# Sequence changes in a minibinder against a Desulfobacteraceae cytotoxin

Target, a cytotoxin from unclassified Desulfobacteraceae (possibly a single domain): MEIKWSRSFEKSLLKFDKNFRDKVRKKLNLFLENKRHPSLRYKKVQAFRHENPPVCEISVDMGIRITLQEFDDHVYLRNIGGHDILP

Starting binder: MTFIEYLLELAESSGSPELLEVVRELFDDPELAKAVNENLGRDEDFEEDPERVIILAEFAISIYSPELGKRFRKAMEKAYKKLDKSSGKKKSQ

Co-folded model of the target and the binder:
């Protein structure tokens, strides 16, 4: 399973320090293993309900989340950040 | 130009055998190389900021191979010290 990301996700990732980027990587690895793991708080994002495939979010840390879409052959990471990445 | 092709150019210009070895290992694993290239397979932004390329390369590699990602980071840090002493880790964040 491949991971791809948007330019917005990339710009946000570059603002974090290495320790936080390691947390993001670990959460992504956990997501690929078991997206239902409780710490991920995996759920659909209602504001993007018309998107296909559905937009979901996972938790990285208190107040920081990743929004993503699951395709057949890859996961597309849309954004990472706080409440402001949601409408 | 693909992201791995850019990494190879960066490794060759650095003069670092350690960095070249890491990038060559990426080429030796075709599935890993493809995954890394498809994440960053655009040619825009590569030349603007080498630090951006390093951060993104480490992240992409480490998703698939944490061990190789660590080796990449270490090799890049060593090569940067050799290439640019003025950025020797005294920048404020």
């Amino acid at each position: 399973m491949e991971i791809k990301w948007s330019r917005s996700f990339e710009k946000s990732l570059l603002k974090f320090d290495k320790n936080f980027r390691d947390k993001v990587r670990k959460k992504l690895n956990l997501f690929l293993e078991n997206k239902r793991h409780p710490s991920l708080r995996y759920k659909k994002v209602q504001a993007f309900r018309h998107e296909n495939p559905p937009v979901c979010e996972i938790s990285v840390d208190m107040g920081i989340r990743i929004t993503l879409q699951e395709f057949d052959d890859h996961v597309y990471l849309r954004n990472i950040g706080g409440h402001d990445i949601l409408p | 130009m693909t992201f791995i092709e850019y990494l190879l150019e960066l490794a060759e210009s650095s003069g670092s055998p350690e960095l070249l070895e890491v990038v060559r290992e990426l080429f030796d694993d075709p599935e890993l190389a493809k995954a890394v290239n498809e994440n960053l397979g655009r040619d825009e932004d590569f030349e603007e900021d080498p630090e951006r390329v390093i951060i993104l390369a480490e992240f992409a590699i480490s998703i698939y191979s944490p061990e190789l990602g660590k080796r990449f980071r270490k090799a890049m840090e060593k090569a940067y010290k050799k290439l640019d002493k003025s950025s020797g880790k005294k920048k404020s964040q």

All structures and binding effects here are model predictions, and experiments could show otherwise.

## Design 1: A35->V

With A35->V in the binder's third helix, predicted affinity is much higher. Valine packs against target E2 as alanine did, and its extra bulk probably fills the site better. Binder K34 also gains a salt bridge to target E2, while binder F59 and I63 reach target F9 and R25, respectively. This design becomes the parent sequence.

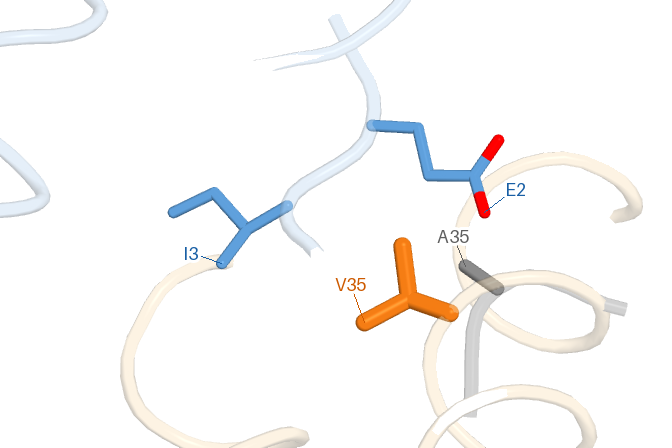
A35->V near target E2 and I3, with the old side chain in gray, the new one in orange and target residues in blue. Each close-up shows one of several predicted models, with close polar atoms joined by dashes; the text counts only contacts that most of the models share.

## Design 2: N39->P, R42->E, E58->Q

Together, N39->P, R42->E and E58->Q have a strongly negative predicted effect. Binder N39 and R42 lose their hydrogen bonds to the target strand's backbone (N39 at I3 and W5, R42 at W5), and binder position 58 loses its salt bridge to target K18. None of the replacements keeps a stable contact, and their individual costs cannot be separated.

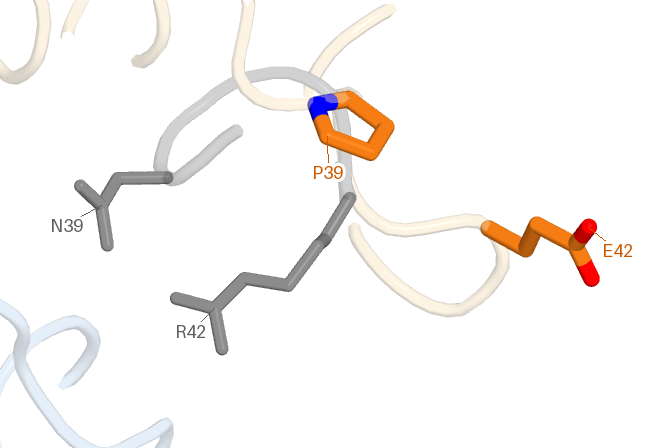
N39->P and R42->E, with the old binder overlaid on the new pose and no target residue near enough to draw.

## Design 3: E31->Y

E31->Y, in the third helix, lowers predicted affinity. Tyrosine retains glutamate's hydrogen bonds to the backbone of target M1 and E2, and extends its packing from M1 to E2. These contacts do not explain the decline.

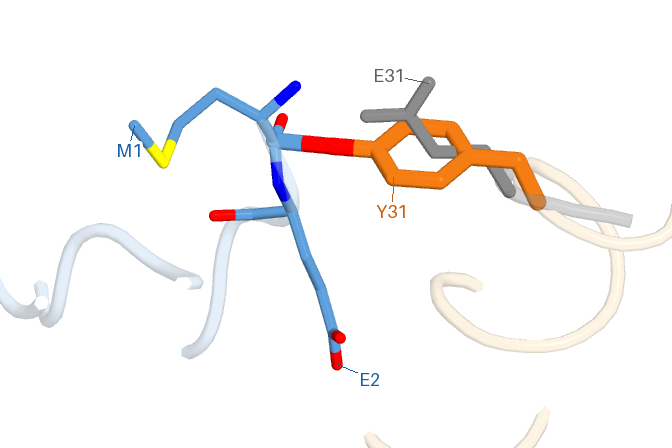
E31->Y beside target M1 and E2.

## Design 4: E38->D

For E38->D, in the same helix, the predicted effect is positive. The shorter aspartate packs against target K4 instead of forming a salt bridge with it, and remains near the like-charged target E2. The contacts offer no clear reason for the gain. D38 is carried into the parent sequence.

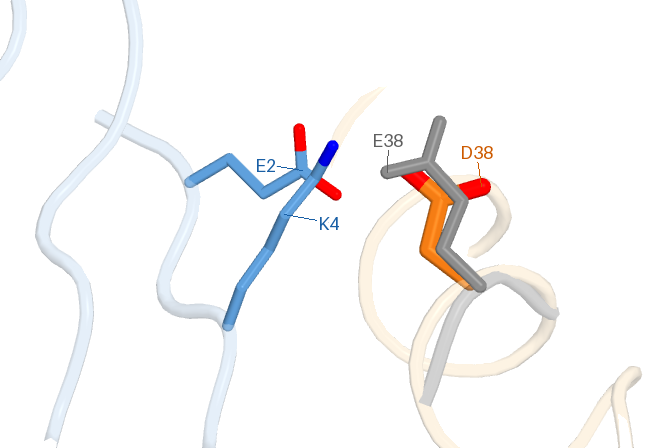
E38->D with target E2 and K4.

## Design 5: Y64->H

Predicted affinity is much lower with Y64->H, in the fifth helix. Tyrosine hydrogen-bonds to the backbone of target M1 and I3 and rests against target L32, whereas histidine only grazes M1 and L32, probably because it is too short. New contacts from binder R42 to target W5, R7 and E10 do not compensate.

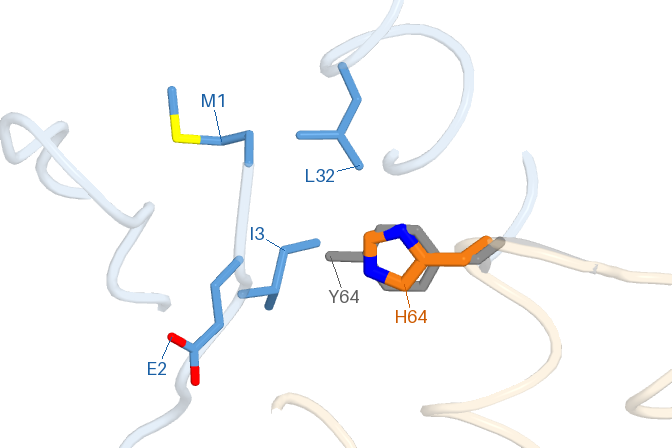
Y64->H among target M1, E2, I3 and L32.

## Design 6: N39->L

N39->L, in the third helix, has a negative predicted effect. Leucine packs against target K4 and W5, but its side chain cannot reproduce the amide's hydrogen bonds to the backbone of target I3 and W5. This strand seems to need a polar partner.

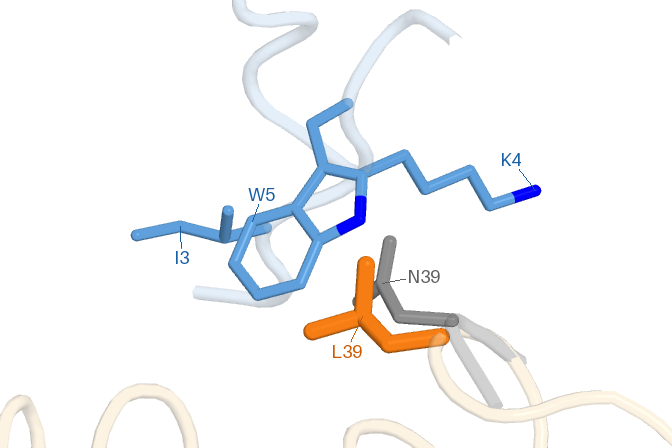
N39->L alongside target I3, K4 and W5.

## Design 7: L56->M

L56->M, in the fifth helix, leaves predicted affinity essentially unchanged. Methionine keeps leucine's contacts with target W5, E10 and L14 and adds L13, while binder L40 gains a contact with target W5 and binder F59 loses one. Either hydrophobic side chain appears to fit, and the parent sequence keeps leucine.

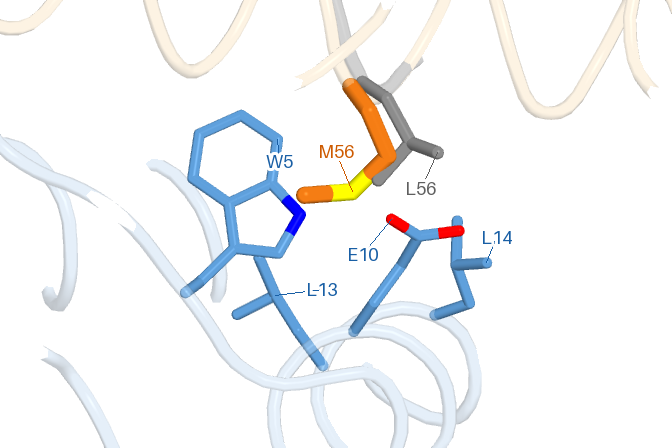
L56->M with target W5, E10, L13 and L14.

## Design 8: A60->I

The predicted effect of A60->I, one helical turn further on, is negative. Alanine touches target W5, and isoleucine reaches target I3 as well, but binder K34 stops packing against target E2. The larger, branched side chain may crowd an already close fit.

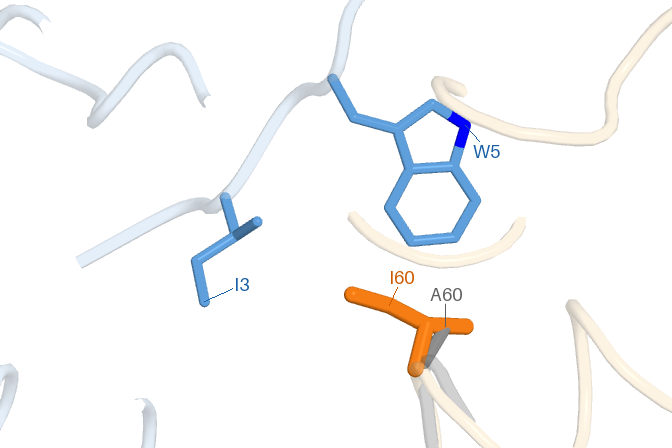
A60->I next to target I3 and W5.

## Design 9: L56->I, E58->I, F59->E

Combining L56->I, E58->I and F59->E makes predicted affinity far lower, and the binder can no longer be placed reliably. In the parent sequence, these fifth-helix residues cover a largely hydrophobic patch around target W5, L13 and L14 and pair with target K18. A charge facing that patch is a plausible cause, although the changes are not separated.

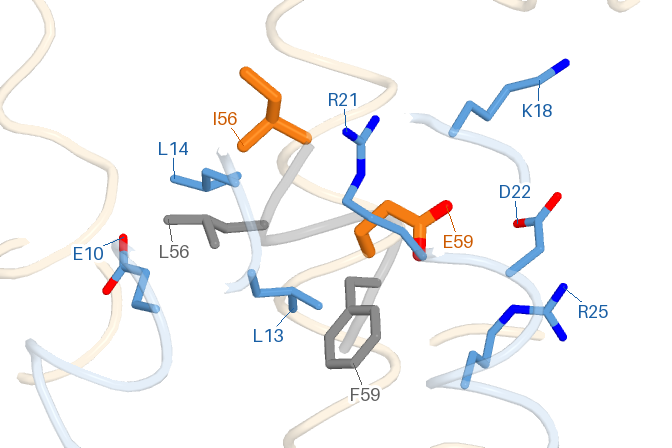
F59->E and L56->I with target E10, L13, L14, K18, R21, D22 and R25.

## Design 10: F59->N

On its own, F59->N has a strongly negative predicted effect. The phenyl ring nestles among target W5, F9, L13, V24, R25 and L28, whereas asparagine contacts only target R21. A small polar group probably leaves this hydrophobic pocket unfilled.

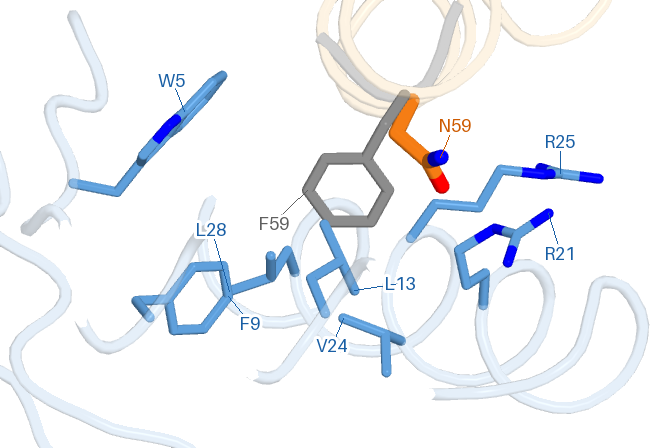
F59->N among target W5, F9, L13, R21, V24, R25 and L28.

## Design 11: E31->F, E77->V, D84->G

Predicted affinity is higher with E31->F, E77->V and D84->G. Binder E31 has no stable target contact in the current parent sequence, while phenylalanine packs against target M1 and E2. Binder positions 77 and 84, in the sixth helix, make no lasting contact before or after. The new packing may help, but tyrosine at position 31 was unfavorable in an earlier background, and no single change can be credited. All three enter the parent sequence.

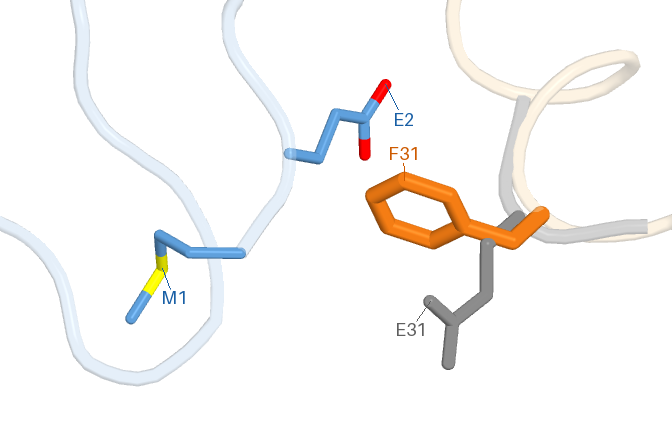
E31->F against target M1 and E2.

## Design 12: L40->F, P50->A, K90->E

The set L40->F, P50->A and K90->E gives much lower predicted affinity. None of the original residues holds a stable target contact, and among the replacements only F40, in a loop, gains one. It packs on target W5 while binder L56 loses that contact, so the ring may displace existing packing. Losing the fifth-helix proline could also matter.

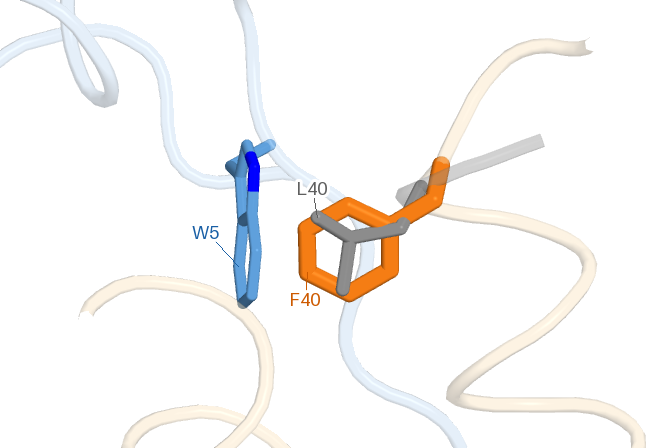
L40->F beside target W5.

## Design 13: E18->D, I63->V, K90->E

With E18->D, I63->V and K90->E, the predicted effect is about neutral. Binder position 63 keeps its backbone hydrogen bond to target N29, which needs no particular side chain, and valine adds packing on target I3, R25 and L28. Binder positions 18 and 90 still lack stable contacts. The extra packing brings no net predicted gain, and the parent sequence stays.

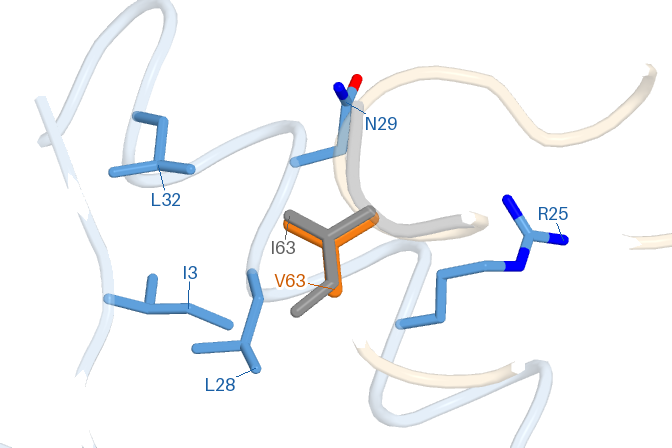
I63->V with target I3, R25, L28, N29 and L32.

## Design 14: Y64->H

Y64->H, now made in the parent sequence that contains F31, lowers predicted affinity. Histidine merely brushes target M1, I3 and L32, giving up tyrosine's hydrogen bonds to the target backbone. Its similar behavior in both backgrounds suggests that the reach of the tyrosine hydroxyl matters.

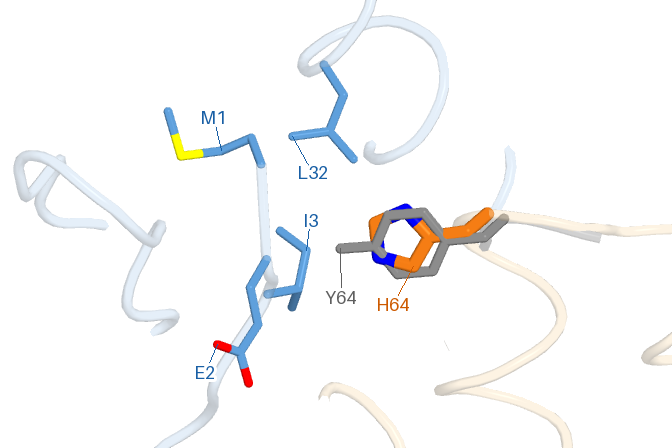
Y64->H near target M1, E2, I3 and L32.

## Design 15: E58->D, F59->Y, S62->Q

E58->D, F59->Y and S62->Q have a strongly negative predicted effect, leaving the binding pose uncertain. In the parent sequence, these positions supply the salt bridge to target K18, the ring in the pocket and packing on target R25. A shorter acid, a buried hydroxyl or a bulkier neighbor could each disturb that fit, and none can be singled out.

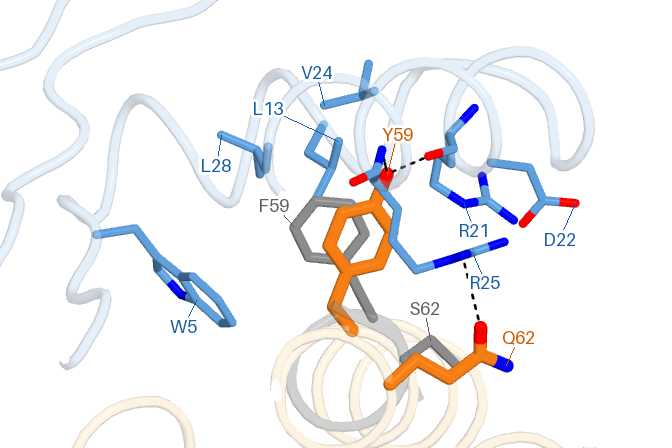
F59->Y and S62->Q with target W5, L13, R21, D22, V24, R25 and L28.

## Design 16: K90->E

Alone, K90->E makes little difference to predicted affinity. Neither side chain at this loop position holds a target contact, although elsewhere binder R42 hydrogen-bonds to the backbone of target W5 and binder D43 pairs with target R7. The loss in design 12 therefore probably stems from L40->F, P50->A or both. The parent sequence keeps lysine.

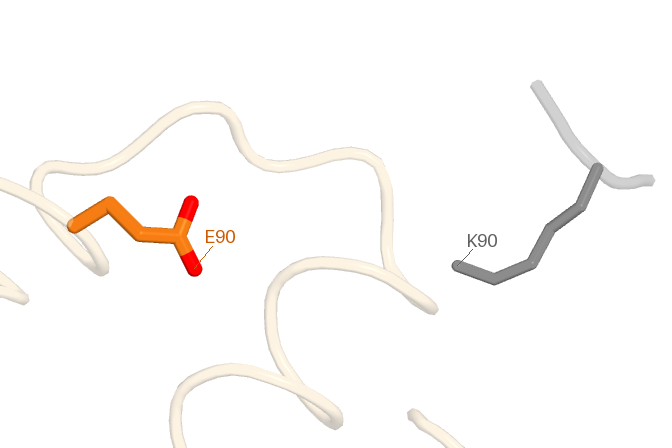
K90->E, with the old binder superimposed on the new pose and no target residue close enough to show.

## Final sequence and target preferences

The best binder overall is design 11: MTFIEYLLELAESSGSPELLEVVRELFDDPFLAKVVNDNLGRDEDFEEDPERVIILAEFAISIYSPELGKRFRKAMVKAYKKLGKSSGKKKSQ

It carries E31->F, A35->V, E38->D, E77->V and D84->G. Its predicted affinity is much higher than that of the starting binder, and its interface is modelled with confidence.

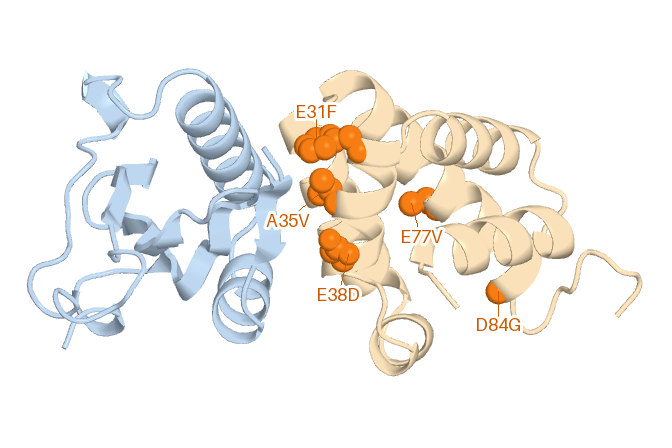
The final complex, with the target in pale blue, the binder in pale orange and side chains that differ from the start as orange spheres.

The predictions favor a binder that fills the target's hydrophobic pocket and hydrogen-bonds to its N-terminal backbone. The pocket formed by target W5, F9, L13, V24, R25 and L28 is best served by phenylalanine at binder position 59, with leucine or methionine at 56 and a small alanine at 60. The target backbone from M1 to W5 favors the hydrogen bonds of binder N39 and Y64. Around target M1, E2 and K4, the preferred binder residues are valine at 35 and aspartate at 38, with phenylalanine at 31 supported only in combination. Binder E58 pairs with target K18 and is lost only in designs with much lower predicted affinity, though it is never changed alone.

The predictions argue against a small polar residue at binder position 59, a nonpolar one at 39, histidine at 64, tyrosine at 31 and isoleucine at 60. Extra packing alone does not reliably raise predicted affinity.